Client: Which surface does this 81-residue minibinder cover on its target, a CdiI immunity protein domain-containing protein from the Telluria group?

Target: MTSLLKVFDTVMLSDQEWEELVEIDIEREDELFRAFRKYATPEYESMDPTSQTMIRDAVLAACSEVDLYSREIMQRLSLPFSPITNPQLFFTTLREAIAE

Starting binder: SLSPRERRQRVLREIRRRLLARLAKNPPSPEAAIIIEEIVKKYKKKGYSDREIDKIIEKALGVSVLSDAEYDYVFLALIDN

In silico complex, binder last:
């Protein structure tokens, strides 16, 4: 799952992308879903089927262990919208964005 | 107060410090470091995006998933170039 979410890492973003993502309210499902559809879904769709299956399984696992996975993500990645204040919303919205 | 660009640069400097601390404890192999540096410098000069460069590095190292040390080194190299 970190391999997908690194699209949001400050290192990987242009100045313009970073400025956009810094202002997103990840407590709002519609704003979060739009961000995932713009940045995460295209990366996921570019992956081969085996990698896609691994990502889907990891996101499902994260939905069962939201606090553990959100802490690991925040430790590994420098997200512009960090901290992940509602991990349940974060992972369920990510699951929906990649399910279409 | 800082512009959005200056705020991002300040965040990048902090990330760089954290990457250096982690790499001091867990460096990549010297061979991987050379490959990463060469690819980053070459393709940054050619105007490739950081995402494109990351994919090229994964292919050159012959792995589907970079190790933690390799990830950290790629990010450091992207910041510094």
């Amino acid at each position: 799952m970190t391999s997908l979410l690194k699209v949001f890492d400050t290192v990987m973003l242009s100045d313009q992308e970073w400025e956009e993502l810094v202002e997103i309210d990840i407590e709002r499902e519609d704003e979060l879903f739009r961000a995932f559809r713009k940045y995460a879904t295209p990366e996921y769709e570019s992956m081969d089927p085996t990698s896609q299956t691994m990502i889907r399984d990891a996101v499902l696992a994260a939905c069962s262990e939201v606090d553990l996975y959100s802490r690991e993500i925040m430790q590994r990645l420098s997200l512009p919208f960090s901290p992940i204040t509602n991990p349940q919303l974060f992972f369920t919205t990510l699951r929906e964005a990649i399910a279409e | 107060s800082l512009s959005p660009r200056e705020r991002r640069q300040r965040v990048l400097r902090e990330i760089r410090r954290r990457l250096l601390a982690r790499l001091a404890k867990n460096p990549p192999s010297p061979e991987a470091a050379i490959i990463i540096e060469e690819i980053v410098k070459k393709y940054k000069k050619k105007g490739y995006s950081d995402r494109e460069i990351d994919k090229i590095i994964e292919k050159a190292l012959g792995v589907s998933v970079l190790s933690d040390a390799e990830y950290d080194y790629v990010f450091l190299a992207l910041i510094d170039n």

Consultant: Mainly the target's stretch from K6 to E19, where T10, V11, M12 and W18 offer nonpolar surface among charged residues, along with E43, R76 and S78. The binder meets it with helices 1, 3 and 4. All structures and outcomes here are computed rather than measured, with each effect judged by comparing predicted interfaces. Every step is compared with the reference, the best design so far.

Client: What does E58R/I79F do to the starting design?

Consultant: It is predicted to bind far more weakly. In the reference, binder E58 on helix 3 forms a salt bridge with target K6, and I79 on helix 4 rests against target V11. The variant cannot be placed reliably. Arginine may repel the lysine, or phenylalanine may crowd the valine, but their effects cannot be separated.

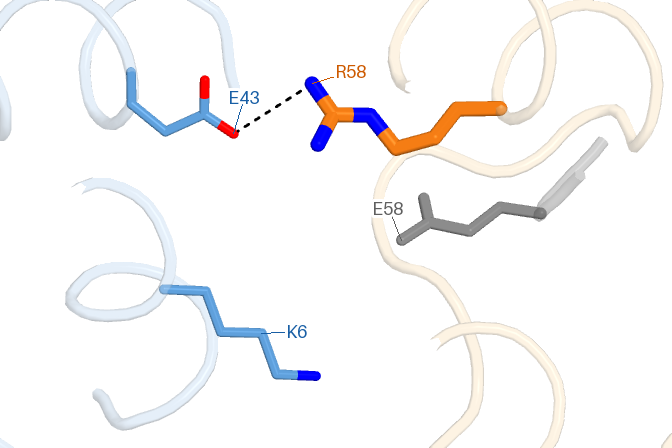
E58R near target K6 and E43, with the old side chain gray, the new one orange and target residues blue. Throughout, dashed lines are the polar contacts of just the one model drawn; a bond that most other predictions lack is treated as absent in the text.

Client: How about R7F, in helix 1?

Consultant: Computed binding goes down sharply. Binder R7 lies against target W18, whereas the F7 variant has no dependable pose. An aromatic ring might seem a natural partner for tryptophan, but arginine's flexibility or charge apparently matters here.

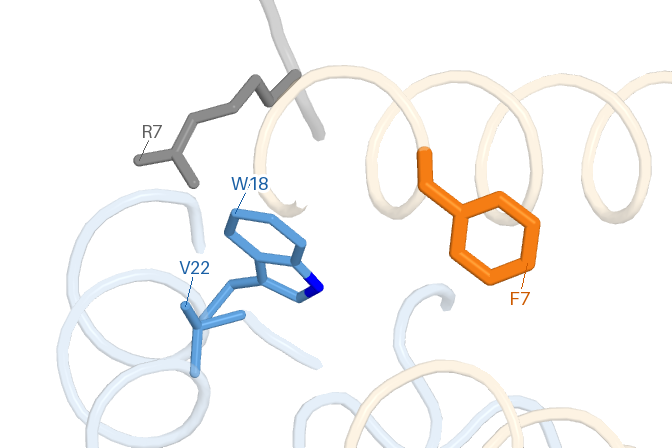
R7F near target W18 and V22, with the variant laid onto the earlier pose.

Client: What happens with R8H/Y48K?

Consultant: This pair is predicted to bind more tightly and becomes the reference. Binder R8, on helix 1, hydrogen-bonds to the backbone of target T10 and L13 and forms a salt bridge with target D15. H8 keeps the T10 bond and the contact with target W18, and hydrogen-bonds to D15. Binder V11 also gains contact with target W18, and binder F75 with target K6. The compact ring may let the helix settle closer. Loop position 48 has no lasting target contact either way, though neither change is tested alone.

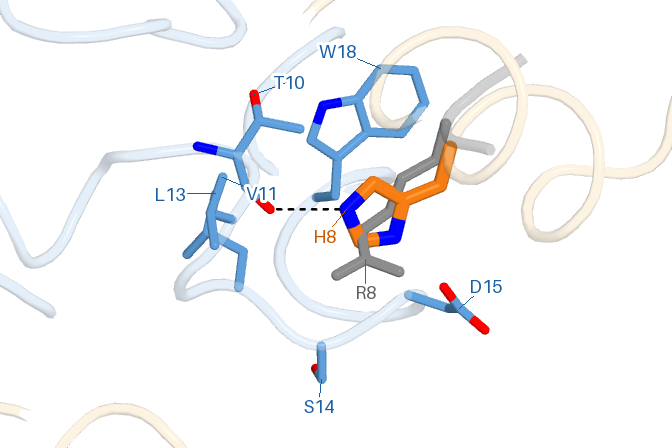
R8H among target T10, V11, L13, S14, D15 and W18.

Client: And I79A on that new reference?

Consultant: It is predicted to diminish binding greatly. Binder I79 touches target V11, and with alanine the complex has no trustworthy arrangement. A lone methyl group probably cannot cover the valine as the branched isoleucine does.

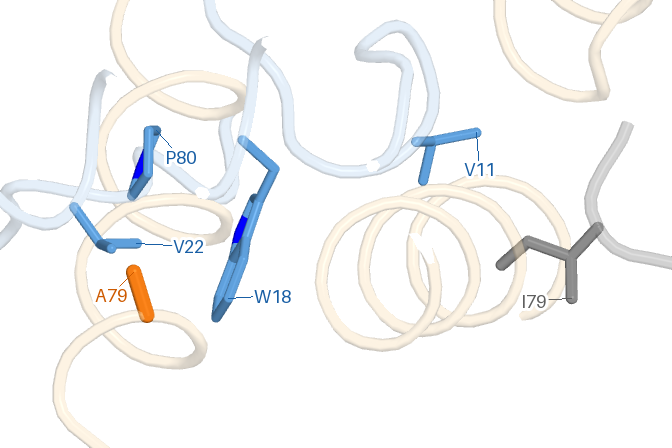
I79A near target V11, W18, V22 and P80, with the variant laid onto the earlier pose.

Client: Where does H8N/D50T lead?

Consultant: To much weaker predicted binding. On helix 3, binder T50 gains packing and a backbone hydrogen bond with target M12, which D50 only grazes. However, N8 merely brushes target D15, giving up histidine's hydrogen bonds. Binder R5 also loses target D15, and binder R7 loses target W18. The loosening of helix 1 plausibly outweighs the gains elsewhere.

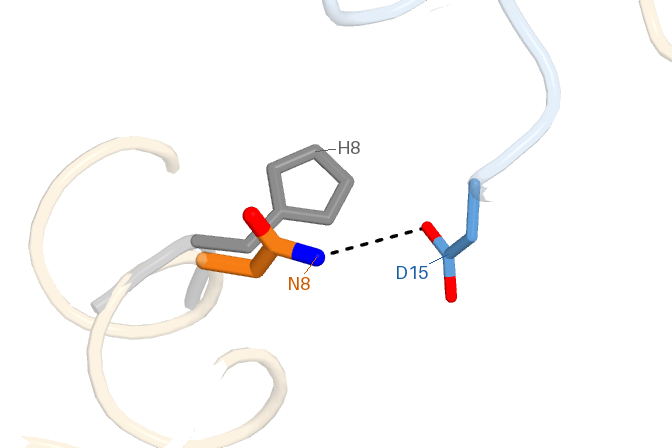
H8N beside target D15, with the old binder laid onto the new pose.

Client: What about L12Y, in helix 1?

Consultant: Computed binding goes down. Tyrosine sits against target T10 and V11 just as leucine does, but binder F75 loses contact with target K6. The larger, more polar side chain finds no new partner and may disturb the fit.

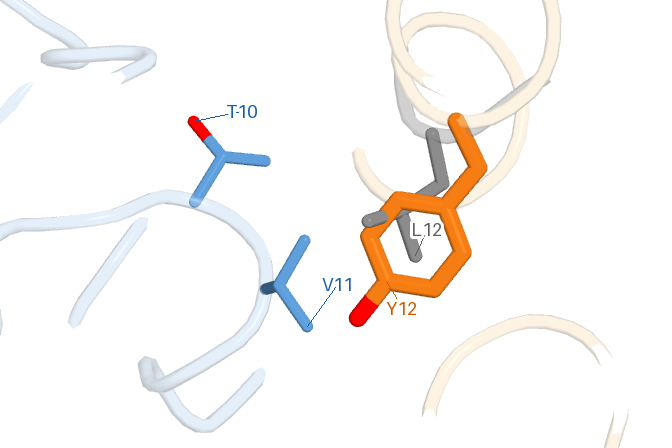
L12Y beside target T10 and V11.

Client: And L12W at the same position?

Consultant: That variant is predicted to bind far more weakly. No reliable pose emerges to show what replaces leucine's contacts with target T10 and V11. Together with tyrosine, it suggests limited room for bulky rings.

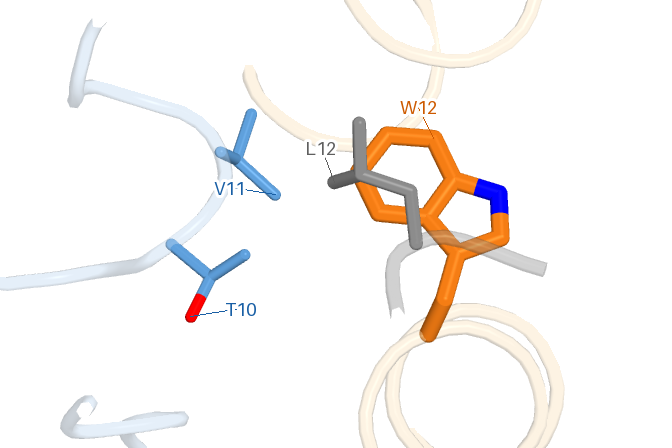
L12W beside target T10 and V11.

Client: How does P4R/H8R fare?

Consultant: It is predicted to diminish binding. Near the start of helix 1, R4 touches target E19 as proline does. R8 recovers its salt bridge to target D15 and its bond to the target L13 backbone, yet binder R5, F75 and L78 lose packing against target D15, K6 and M12, respectively. Extra polar bonds may not repay lost packing, though either change could be responsible.

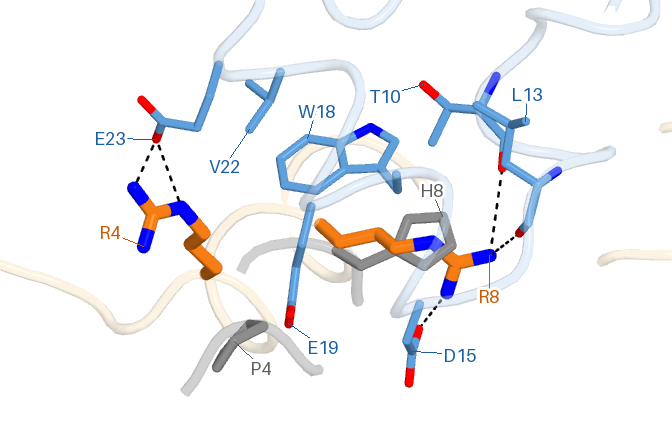
P4R/H8R with target T10, L13, D15, W18 and E19 among the residues drawn.

Client: What comes of P4E/D50Y?

Consultant: Computed binding goes down. Binder E4 keeps the contact with target E19, Y50 lies more fully against target V11 and M12 than aspartate does, and the binder's S1 backbone gains a hydrogen bond to E19. These contacts don't explain the decline, although placing two glutamates together could carry a cost.

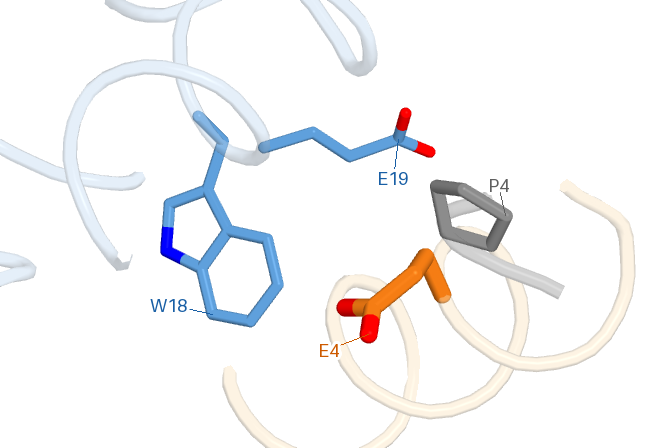
P4E near target W18 and E19.

Client: And L12P/K55R?

Consultant: Predicted binding is much weaker, and the pose is uncertain. In the reference, binder L12 covers target T10 and V11, while K55 on helix 3 pairs with target E43. Arginine preserves the charge, whereas proline tends to break helices, so L12P is the likelier cause, though this step doesn't isolate it.

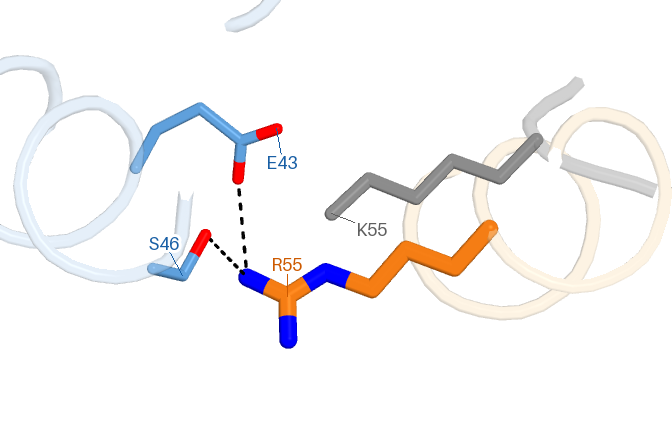
K55R near target E43 and S46.

Client: What does D50N do by itself?

Consultant: It is predicted to boost binding greatly, and joins R8H/Y48K in the reference. Where D50 only skims target V11 and M12, N50 hydrogen-bonds to the V11 backbone and nestles against M12. Binder R51 gains a bond to the target M12 backbone, although binder V11 loses target W18. Asparagine is about the size of aspartate but is neutral and can donate a hydrogen bond, which likely suits exposed backbone amid nonpolar side chains.

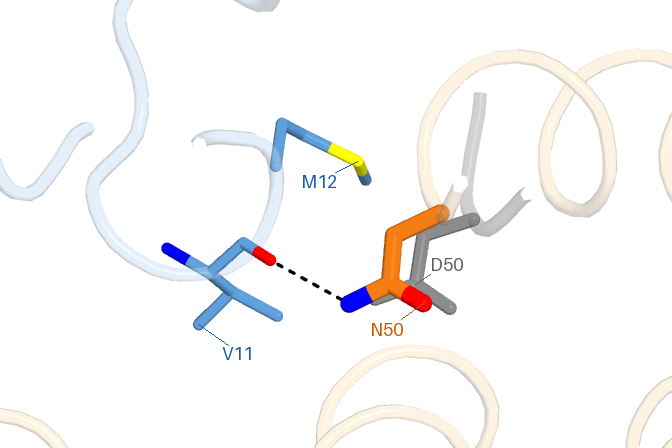
D50N beside target V11 and M12.

Client: How about L78K, in helix 4?

Consultant: Computed binding goes down steeply. Leucine fits against target V11 and M12, while lysine hardly meets them and the binder shifts. Binder N50 loses its backbone bond, binder I15 loses target V11, and binder V11 loses target T10. A charge seems poorly tolerated at this hydrophobic spot.

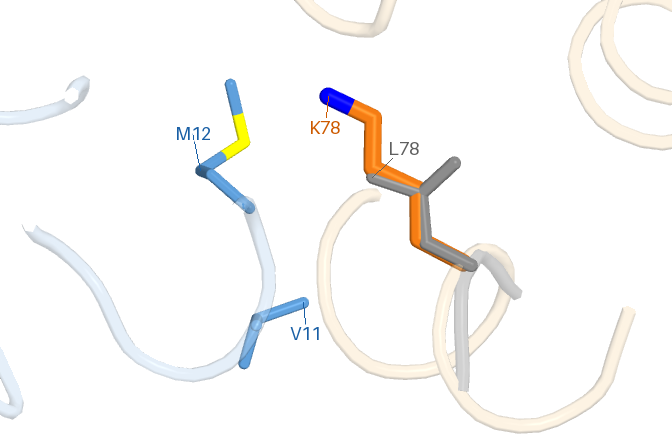
L78K beside target V11 and M12.

Client: What is the effect of R5K, in helix 1?

Consultant: Predicted binding is about the same, so the reference keeps R5. Lysine still touches target D15 but lacks the salt bridge. A backbone hydrogen bond with target E19, and renewed contact between binder V11 and target W18, may compensate.

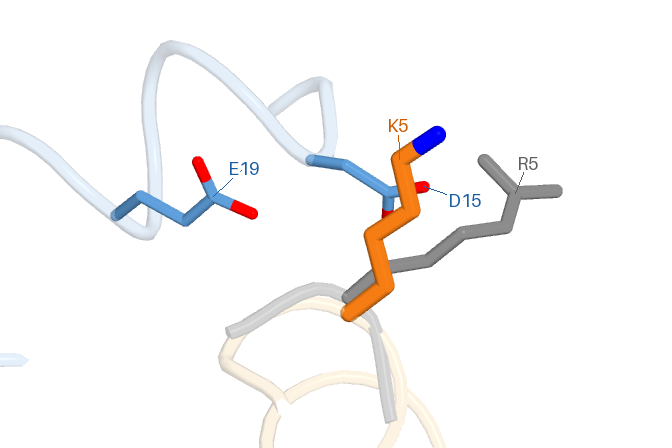
R5K near target D15 and E19.

Client: And F75E, in helix 4?

Consultant: Computed binding holds roughly level, and the change is not carried forward. Phenylalanine contacts target K6, D9, V11 and M12. Glutamate keeps V11 but brings its negative charge near D9. Meanwhile, binder Y71 gains a hydrogen bond to target D9 and contact with target M12, perhaps offsetting the repulsion and the lost ring.

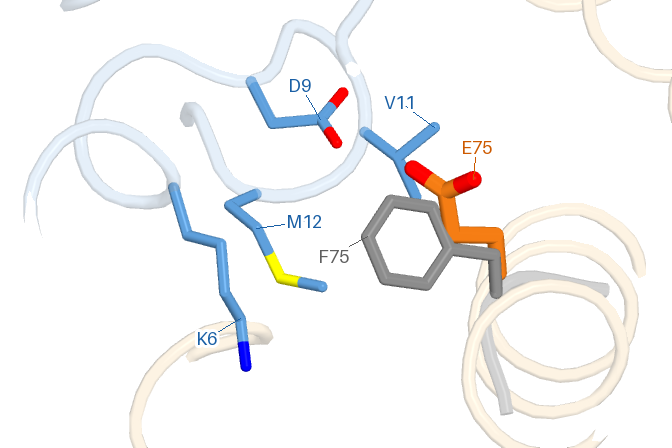
F75E among target K6, D9, V11 and M12.

Client: What about F75R?

Consultant: It is predicted to bind more tightly and becomes the reference. R75 retains contact with target V11, forms a salt bridge with target D9, and hydrogen-bonds to target S78 and the target R76 backbone. Binder Y71 gains the same contacts as with glutamate, so arginine's own polar bonds probably make the difference.

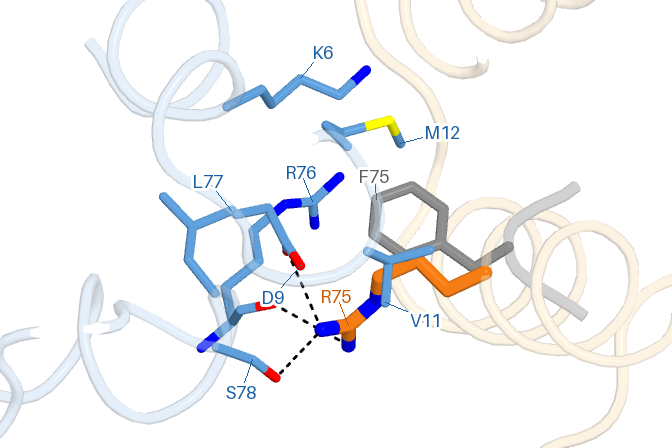
F75R among target K6, D9, V11, M12, R76, L77 and S78.

Client: How does S67Y/R75I compare?

Consultant: The pair is predicted to diminish binding. In a binder loop, Y67 leans on target Q75 and R76, where serine only grazes R76. But I75 keeps just the contact with target V11, while binder Y71 loses target M12 and binder I79 loses target V11. Losing arginine's polar network likely costs more than the tyrosine adds.

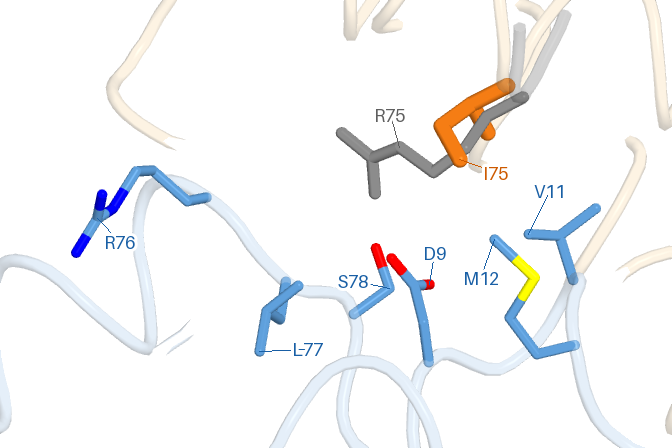
R75I among target D9, V11, M12, R76, L77 and S78.

Client: And S67R?

Consultant: Computed binding is essentially unchanged, so S67 stays. Serine's glancing contact with target R76 gives way to an arginine with no persistent partner, suggesting that little is lost or gained.

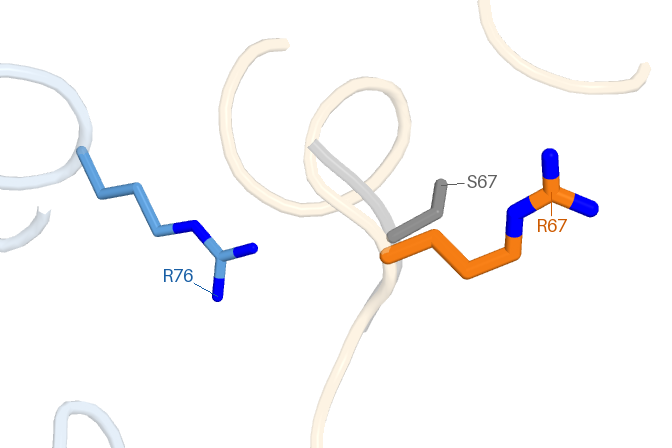
S67R near target R76.

Client: Which design is best overall?

Consultant: The one carrying R8H/Y48K/D50N/F75R. It is predicted to bind far more tightly than the start, with a confidently modelled interface.

Its sequence: SLSPRERHQRVLREIRRRLLARLAKNPPSPEAAIIIEEIVKKYKKKGKSNREIDKIIEKALGVSVLSDAEYDYVRLALIDN

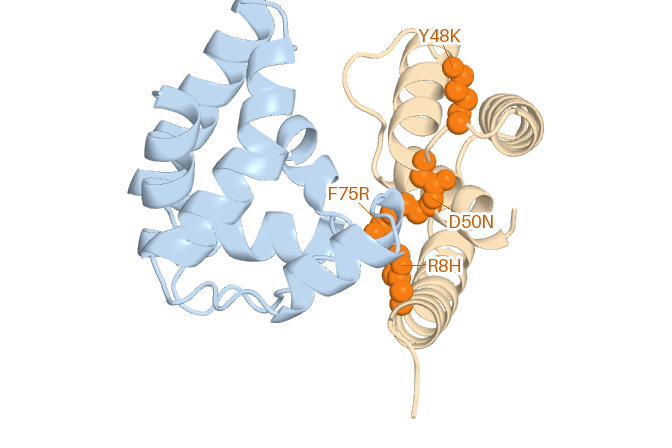
The whole final complex, with the target pale blue, the binder pale orange and the side chains of R8H/Y48K/D50N/F75R as orange spheres.

Client: So what does this target want from a binder?

Consultant: The predictions favor aliphatic side chains around target T10, V11 and M12, supplied by binder L12, L78 and I79. Beside them, they favor well-matched polar groups: a neutral amide at binder position 50 for the target V11 backbone, and arginine at 75 for target D9, R76 and S78. On helix 1, they favor keeping R7 against target W18, and probably histidine at 8, though that evidence comes only from paired changes. Binder D54, E58, K55 and D68 retain salt bridges to target K6, E43 and R76, but their individual worth is untested.

Binder positions 5 and 67 look more forgiving, accepting lysine and arginine, respectively. The predictions argue against bulky rings, and probably proline, at 12, phenylalanine at 7, lysine at 78, and trimming 79 to alanine. They also suggest judging a new contact by what happens around it, since a local gain can come with losses across the interface.